Tuning a nanobody against sulfur carrier protein ThiS

The target is sulfur carrier protein ThiS from Bacteroidales: MRITINNQPVELSGEYITIAQLMTERGVKSGGTAIALNNRIVRHENWETTKLNEGDSITLISAAFGG

The starting nanobody, with both chains numbered sequentially: QVQLQESGGGLVQAGGSLRLSCAASGHTSSNYLAGWFRQAPGKEREFVGAIIISNGDTSYADSVKDRFTISRDNAKNTVYLEMNNLKPEDTAVYYCAALSNSSPNSDGEDGLLYWGQGTQVTVSS

Modelled complex:
């Protein structure tokens, strides 16, 4: 499936991918990160249950400097 | 480019209130995420709360959600953090951050993330 993260296209393999799985693969820490999915903030407690779909838009800010 | 300017920090007694401001200037985007973060001495910088500029949707860390409120003024390109019932553990340098979506700089960069310089909040017991 194809999504965007901070205005960059990303190809994901798999039919069922959650925000938690995506953040783990990218090495993103939950305690210092804010995430919005399709212009709605996703609280950290909902990352494990929030499924990604084709064309989803993710915007994130992480306290980890450098990008 | 976006510049973020923070103000409103200071010394306050426990139980008191402060309002922080984060004014954005330069080429600002209407479709970006803004947030407040804090760092106490010897600790990692932690998430406090965030707001989506386009629709005003907010979220807060559990440690502050009943005491802190984030708001915005689109006409002034300013985001606020109202802090009430402050506790000594809220003592930290508070930073605002914004992810700017600059069209000329979208050619492969991982978003343009801007941070303010930080403002000290000290809560005495």
């Amino acid at each position: 499936m194809r999504i965007t993260i901070n205005n960059q296209p990303v190809e994901l393999s798999g039919e069922y991918i959650t925000i938690a799985q995506l953040m783990t693969e990218r090495g993103v820490k939950s305690g210092g990160t804010a995430i919005a999915l399709n212009n709605r903030i996703v609280r950290h407690e909902n990352w494990e249950t929030t499924k990604l779909n084709e064309g989803d838009s993710i915007t994130l800010i992480s306290a980890a400097f450098g990008g | 480019q976006v510049q973020l300017q923070e103000s409103g920090g200071g010394l306050v007694q426990a139980g008191g209130s402060l309002r922080l401001s984060c004014a954005a200037s330069g080429h600002t985007s209407s479709n970006y995420l803004a947030g407040w973060f804090r760092q106490a001495p010897g600790k990692e910088r932690e998430f406090v709360g965030a707001i989506i500029i386009s629709n005003g949707d907010t979220s807060y860390a559990d440690s502050v959600k009943d005491r802190f409120t984030i708001s915005r003024d689109n006409a002034k390109n300013t985001v606020y953090l109202e802090m009430n019932n402050l506790k000594p553990e809220d003592t930290a340098v508070y930073y605002c951050a914004a992810l700017s979506n600059s069209s000329p700089n979208s050619d492969g960069e991982d978003g343009l993330l801007y941070w303010g310089q930080g403002t000290q909040v000290t809560v005495s017991s």

All structures and binding effects here come from computer predictions rather than measurements.

Problem: With the starting nanobody as the reference, what does D57W do in CDR2?

Solution: It is predicted to weaken binding. D57 hydrogen-bonds to the backbone of target I41, whereas the variant has no reliable placement. Tryptophan cannot accept that bond as a carboxylate does, and may be too bulky.

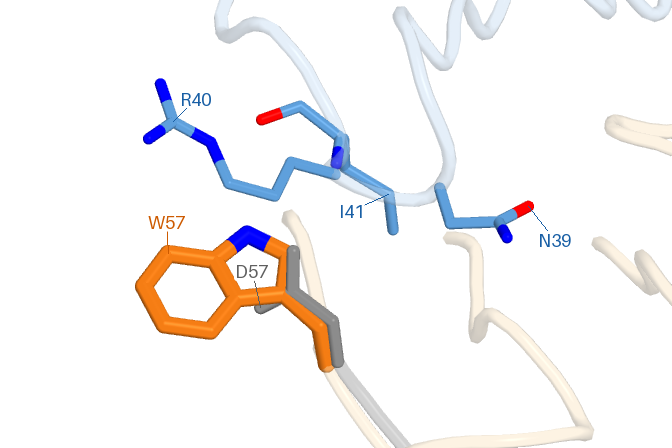
D57W overlaid on the reference pose near target N39, R40 and I41, with the old side chain gray, the new one orange and target residues blue. These views use one predicted model apiece and draw its polar contacts as dashes; the discussion ignores those that don't recur across predictions.

Problem: How does D57T+G111Y, spanning CDR2 and CDR3, fare?

Solution: The pair ranks lower, and its pose is uncertain. Threonine replaces the aspartate bonded to target I41, while tyrosine adds a large ring where glycine only grazes target N6. Either could be responsible.

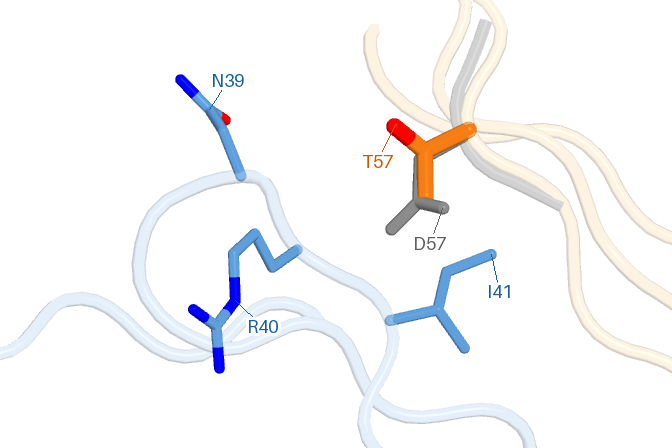
D57T overlaid on the reference pose beside target N39, R40 and I41.

Problem: What comes of S54Q+A98M, in CDR2 and CDR3?

Solution: Predicted binding is essentially unchanged. S54 brushes target N39, and Q54 finds no lasting partner. M98, like the alanine before it, only skims target I61. Neither longer side chain adds a useful contact.

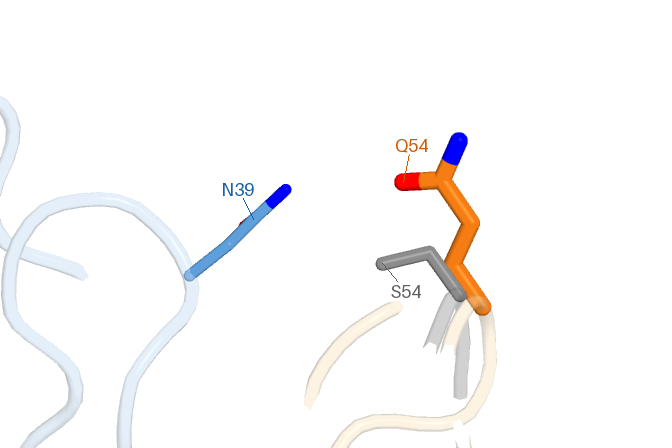
S54Q near target N39.

Problem: What happens with D57V+S59F, both in CDR2?

Solution: The variant ranks about level with the reference, but docks differently. V57 loses the hydrogen bond to target I41, and position 59 goes from resting against that same residue to grazing target A63. Given the new pose, the tie says little about what the original site tolerates.

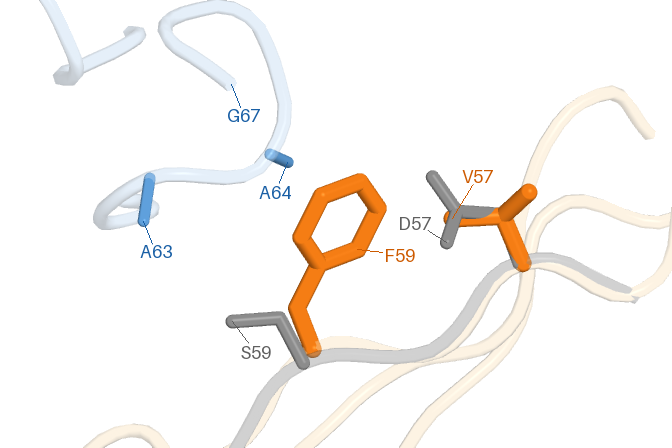
D57V+S59F near target A63, A64 and G67, with the old binder laid onto the new pose.

Problem: What is the effect of L33V in CDR1?

Solution: This mutation is predicted to diminish binding. L33 nestles against target A34, I41, T59, L60 and I61, a largely hydrophobic patch. With valine the model cannot settle on a pose, probably because the shorter side chain leaves the patch underfilled.

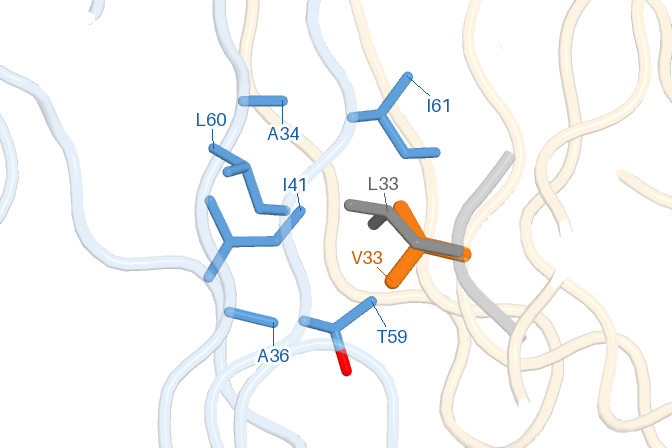
L33V among target A34, A36, I41, T59, L60 and I61.

Problem: Where does N55H, in CDR2, leave the design?

Solution: It ranks about the same. N55 hydrogen-bonds to the backbone of target N39, and histidine still bonds to that residue. Binder S102 gains a contact with target N7, while contacts with target Q8, R40 and L60 drop away. Either polar side chain seems to serve.

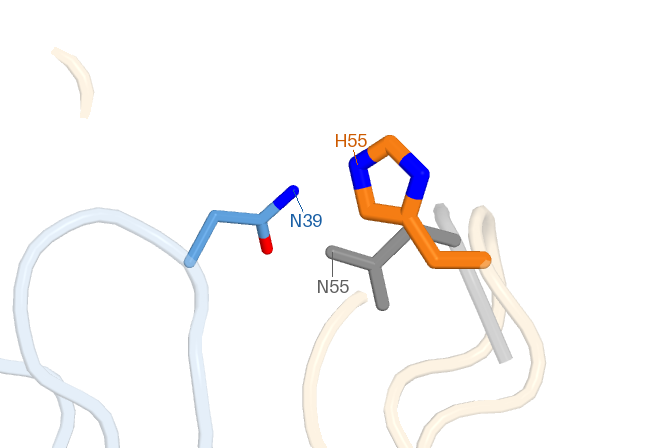
N55H beside target N39.

Problem: How does CDR2 respond to I52G?

Solution: Predicted binding is reduced, and no dependable pose emerges. I52 lies against target A36, N39, R40 and I41. Glycine removes that entire packing surface and may also loosen the loop.

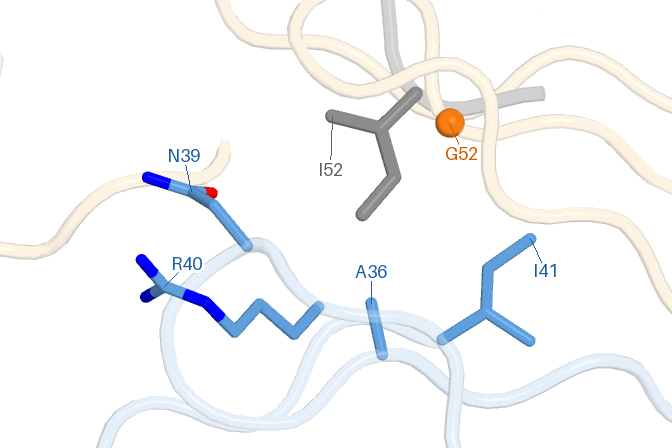
I52G facing target A36, N39, R40 and I41.

Problem: What about D57S+A97G, in CDR2 and CDR3?

Solution: The combination is predicted to weaken binding. Serine may be too short to keep the aspartate's bond to target I41, and glycine removes a methyl group at the fringe of target I61. The pose is too uncertain to tell which matters.

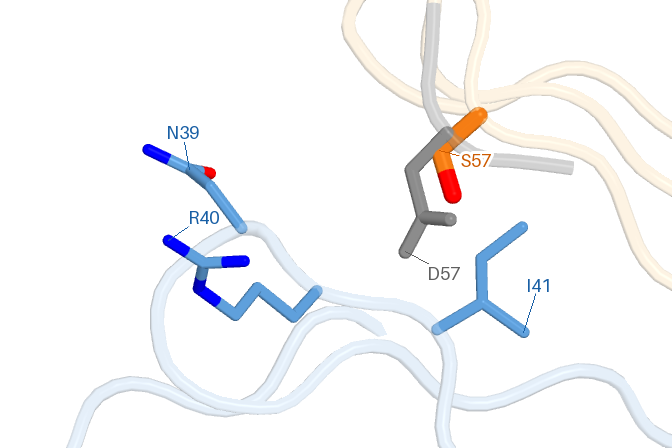
D57S near target N39, R40 and I41.

Problem: What does S106L+L113M do in CDR3?

Solution: It makes no appreciable difference to predicted binding. Position 106 swaps a glancing touch on target N7 for one on target Q8. M113 keeps the leucine's packing against target I61 and also reaches target F65, without evident benefit.

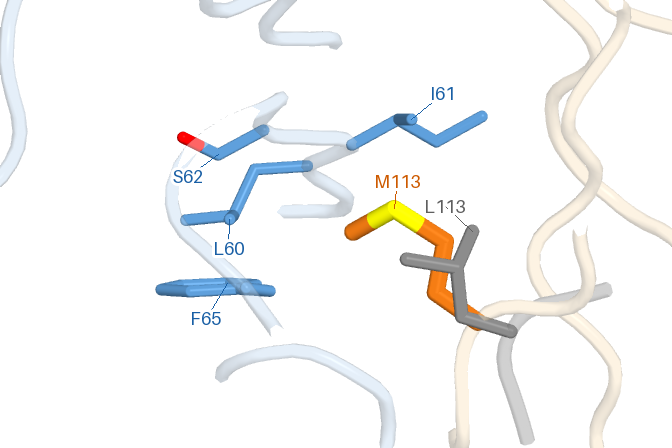
L113M near target L60, I61, S62 and F65.

Problem: How does L33H+D57E, in CDR1 and CDR2, compare?

Solution: It ranks lower and cannot be placed with confidence. Histidine brings a polar ring to the hydrophobic patch around target A34 and I61, while glutamate lengthens the acid bonded to target I41. This round alone cannot separate their effects.

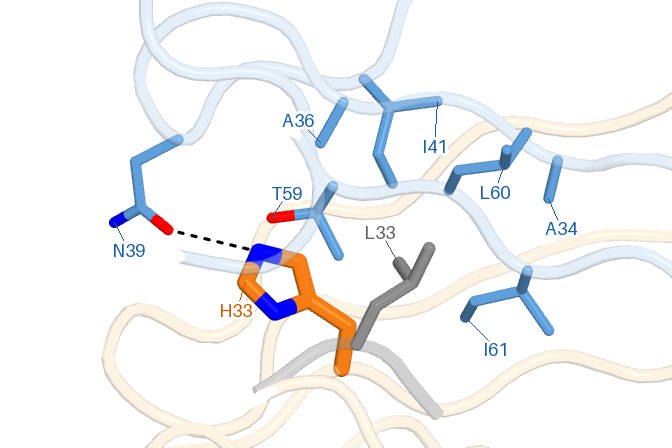
L33H among target A34, A36, I41, T59 and I61.

Problem: What does D57E do by itself?

Solution: It is predicted to strengthen binding. E57 keeps the hydrogen bond to the backbone of target I41, packs against target R40 and I41, and forms a salt bridge with that arginine. The extra methylene apparently brings the charge within reach, outweighing lost contacts with target L60 and Q8. This also points to L33H as the liability in the previous round. The D57E design becomes the reference.

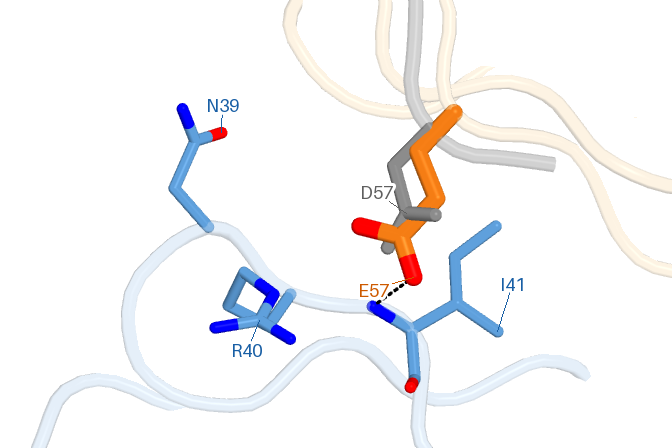
D57E beside target N39, R40 and I41.

Problem: On this reference, what follows from Y32F+S54W, in CDR1 and CDR2?

Solution: Predicted binding is reduced, with no trustworthy pose. In the reference, Y32 leans on target T59 and S54 now hydrogen-bonds to target N39. Both mutations remove a hydroxyl and tryptophan adds considerable bulk, so the cause is ambiguous.

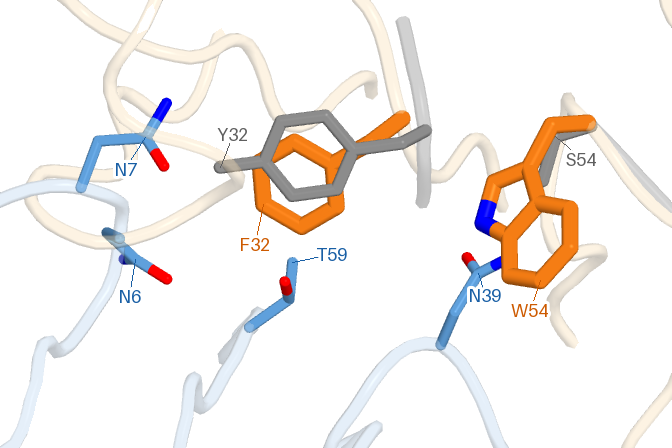
Y32F+S54W overlaid on the reference pose near target N6, N7, N39 and T59.

Problem: What is the result of L33F+E109K, in CDR1 and CDR3?

Solution: Together they are predicted to boost binding. L33 meets target A34, T59 and I61, and F33 keeps these while adding target I35, A36 and I41. Position 109 goes from no stable contact to a light touch on target Q8. Binder L99 and W115 gain packing on target I61, and G108 regains its backbone bond to target Q8, though N55 loses its bond to target N39. Fuller coverage of the hydrophobic patch is a plausible explanation, but the charge reversal may contribute too. Both mutations join D57E in the reference.

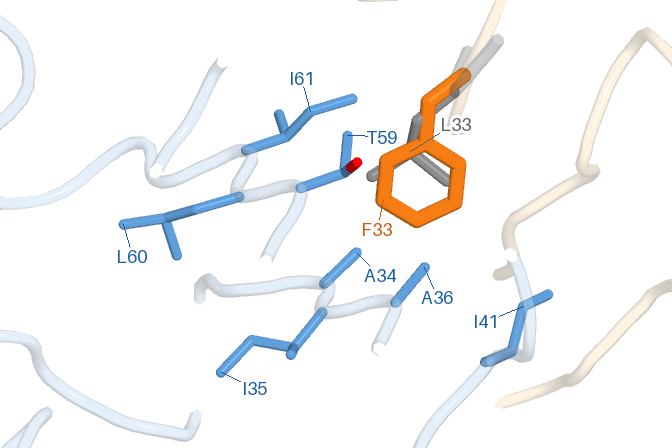
L33F against target A34, I35, A36, I41, T59 and I61.

Problem: How does G111S+L113M fare in CDR3?

Solution: This variant ranks lower. G111 skims target N6 and N7, whereas S111 holds no consistent contact. M113 retains target I61 and adds target F65, but the framework contacts rearrange. Binder F37 moves from target G32 to S62 and A63, W115 leaves target I61, and F47 loses its backbone bond to target G31. These shifts may cost more than binder N55 recovers by bonding to target N39 again.

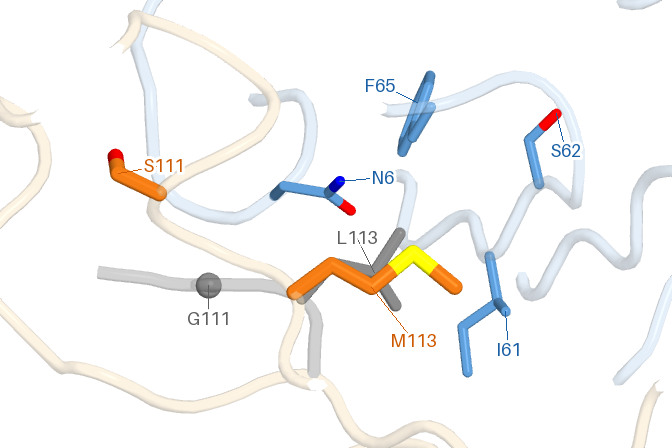
G111S+L113M near target N6, I61, S62 and F65.

Problem: And G111S alone?

Solution: Predicted binding stays about where it is. The serine improves on glycine's faint contacts, packing against target N6 and hydrogen-bonding to target N7, but binder G108 loses its bond to target Q8. The comparison implicates L113M in the previous decline, at least in that combination. The reference keeps G111.

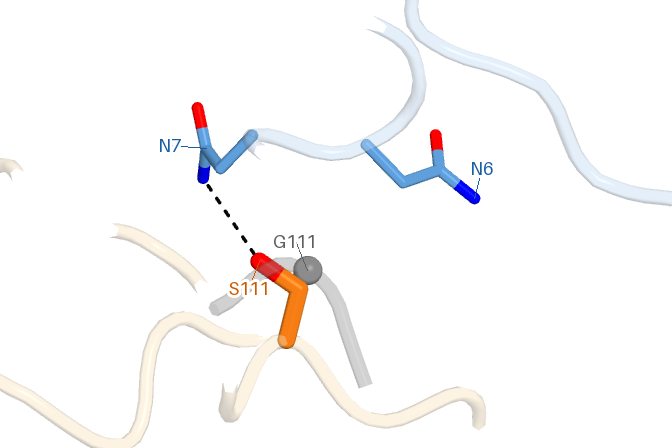
G111S beside target N6 and N7.

Problem: What does S54Y do in CDR2?

Solution: It is predicted to diminish binding. The serine's hydrogen bond to target N39 disappears, and tyrosine finds no steady replacement. Binder L113 picks up target F65, while G108 lets go of target Q8. Along with the S54W variant, this suggests a large ring is a poor substitute here.

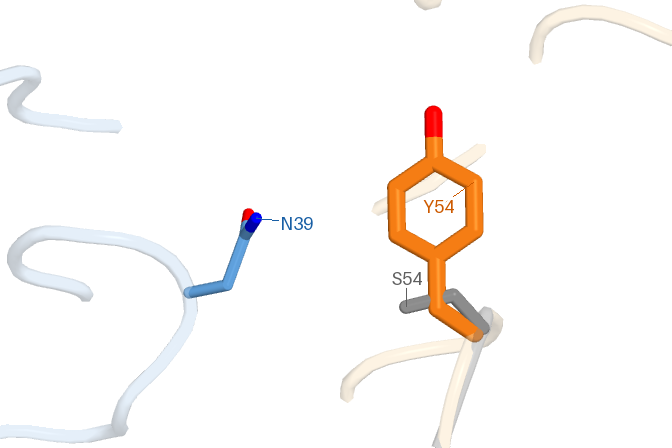
S54Y near target N39.

Problem: What happens with D110T+G111S in CDR3?

Solution: Predicted binding is improved. D110 rests against target N7, while T110 has no regular partner. S111 replaces glycine's light touch by packing on target N6 and hydrogen-bonding to both its backbone and target N7, although the bond from binder G108 to target Q8 is lost. Since G111S alone is neutral, D110T makes the difference in this pairing, perhaps by letting the loop seat the serine better. Both are carried forward.

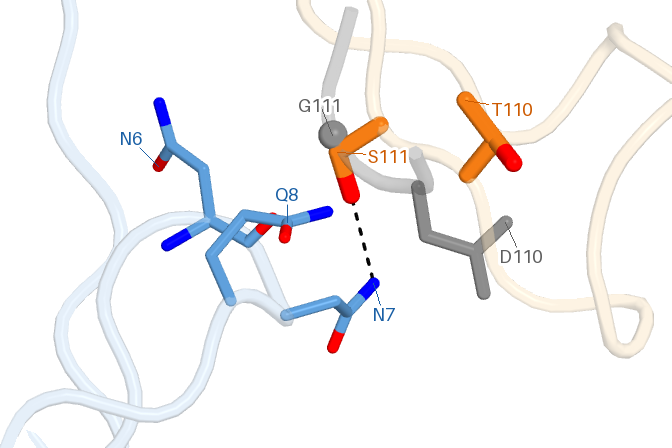
D110T+G111S near target N6, N7 and Q8.

The best design carries L33F+D57E+E109K+D110T+G111S. It ranks far higher than the start, with a moderately confident predicted interface.

Its sequence is: QVQLQESGGGLVQAGGSLRLSCAASGHTSSNYFAGWFRQAPGKEREFVGAIIISNGETSYADSVKDRFTISRDNAKNTVYLEMNNLKPEDTAVYYCAALSNSSPNSDGKTSLLYWGQGTQVTVSS

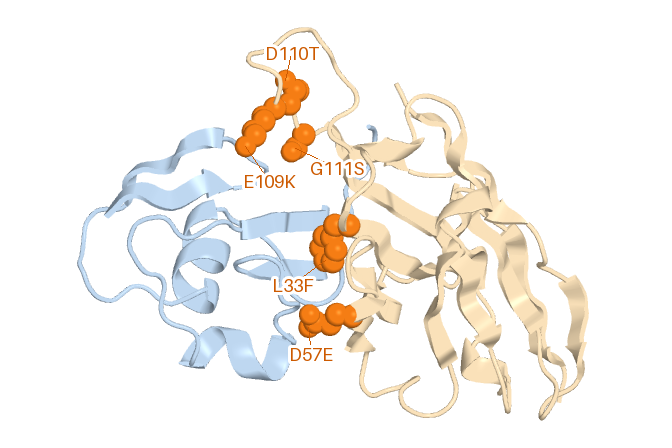
The final complex, with the target pale blue, the binder pale orange and side chains that differ from the start as orange spheres.

So what does ThiS want from a binder? The predictions favor broad hydrophobic cover over its strand residues A34, I35, A36, T59 and I61. Phenylalanine at binder position 33 supplies much of it, while binder F37, L99, L113 and W115 gather around target I61. Along target N39, R40 and I41, they favor the bulk of binder I52 and a glutamate at binder position 57, long enough to pair with the arginine while bonding to the backbone. Small polar side chains suit the target's asparagine loops: serine at binder position 54 near target N39, and serine at 111, alongside threonine at 110, near target N6 and N7.

The final model also has a backbone bond from binder F47 to target G31, and salt bridges from binder E44 and D62 to target K29 and R43, respectively. None of these binder positions is mutated here, so their importance is untested.

The predictions argue against a smaller or polar side chain at binder position 33, glycine at 52, and large aromatics at 54 or 57. Stretching toward target F65 with methionine at 113 brings no predicted gain, a reminder that an extra contact need not make a better design.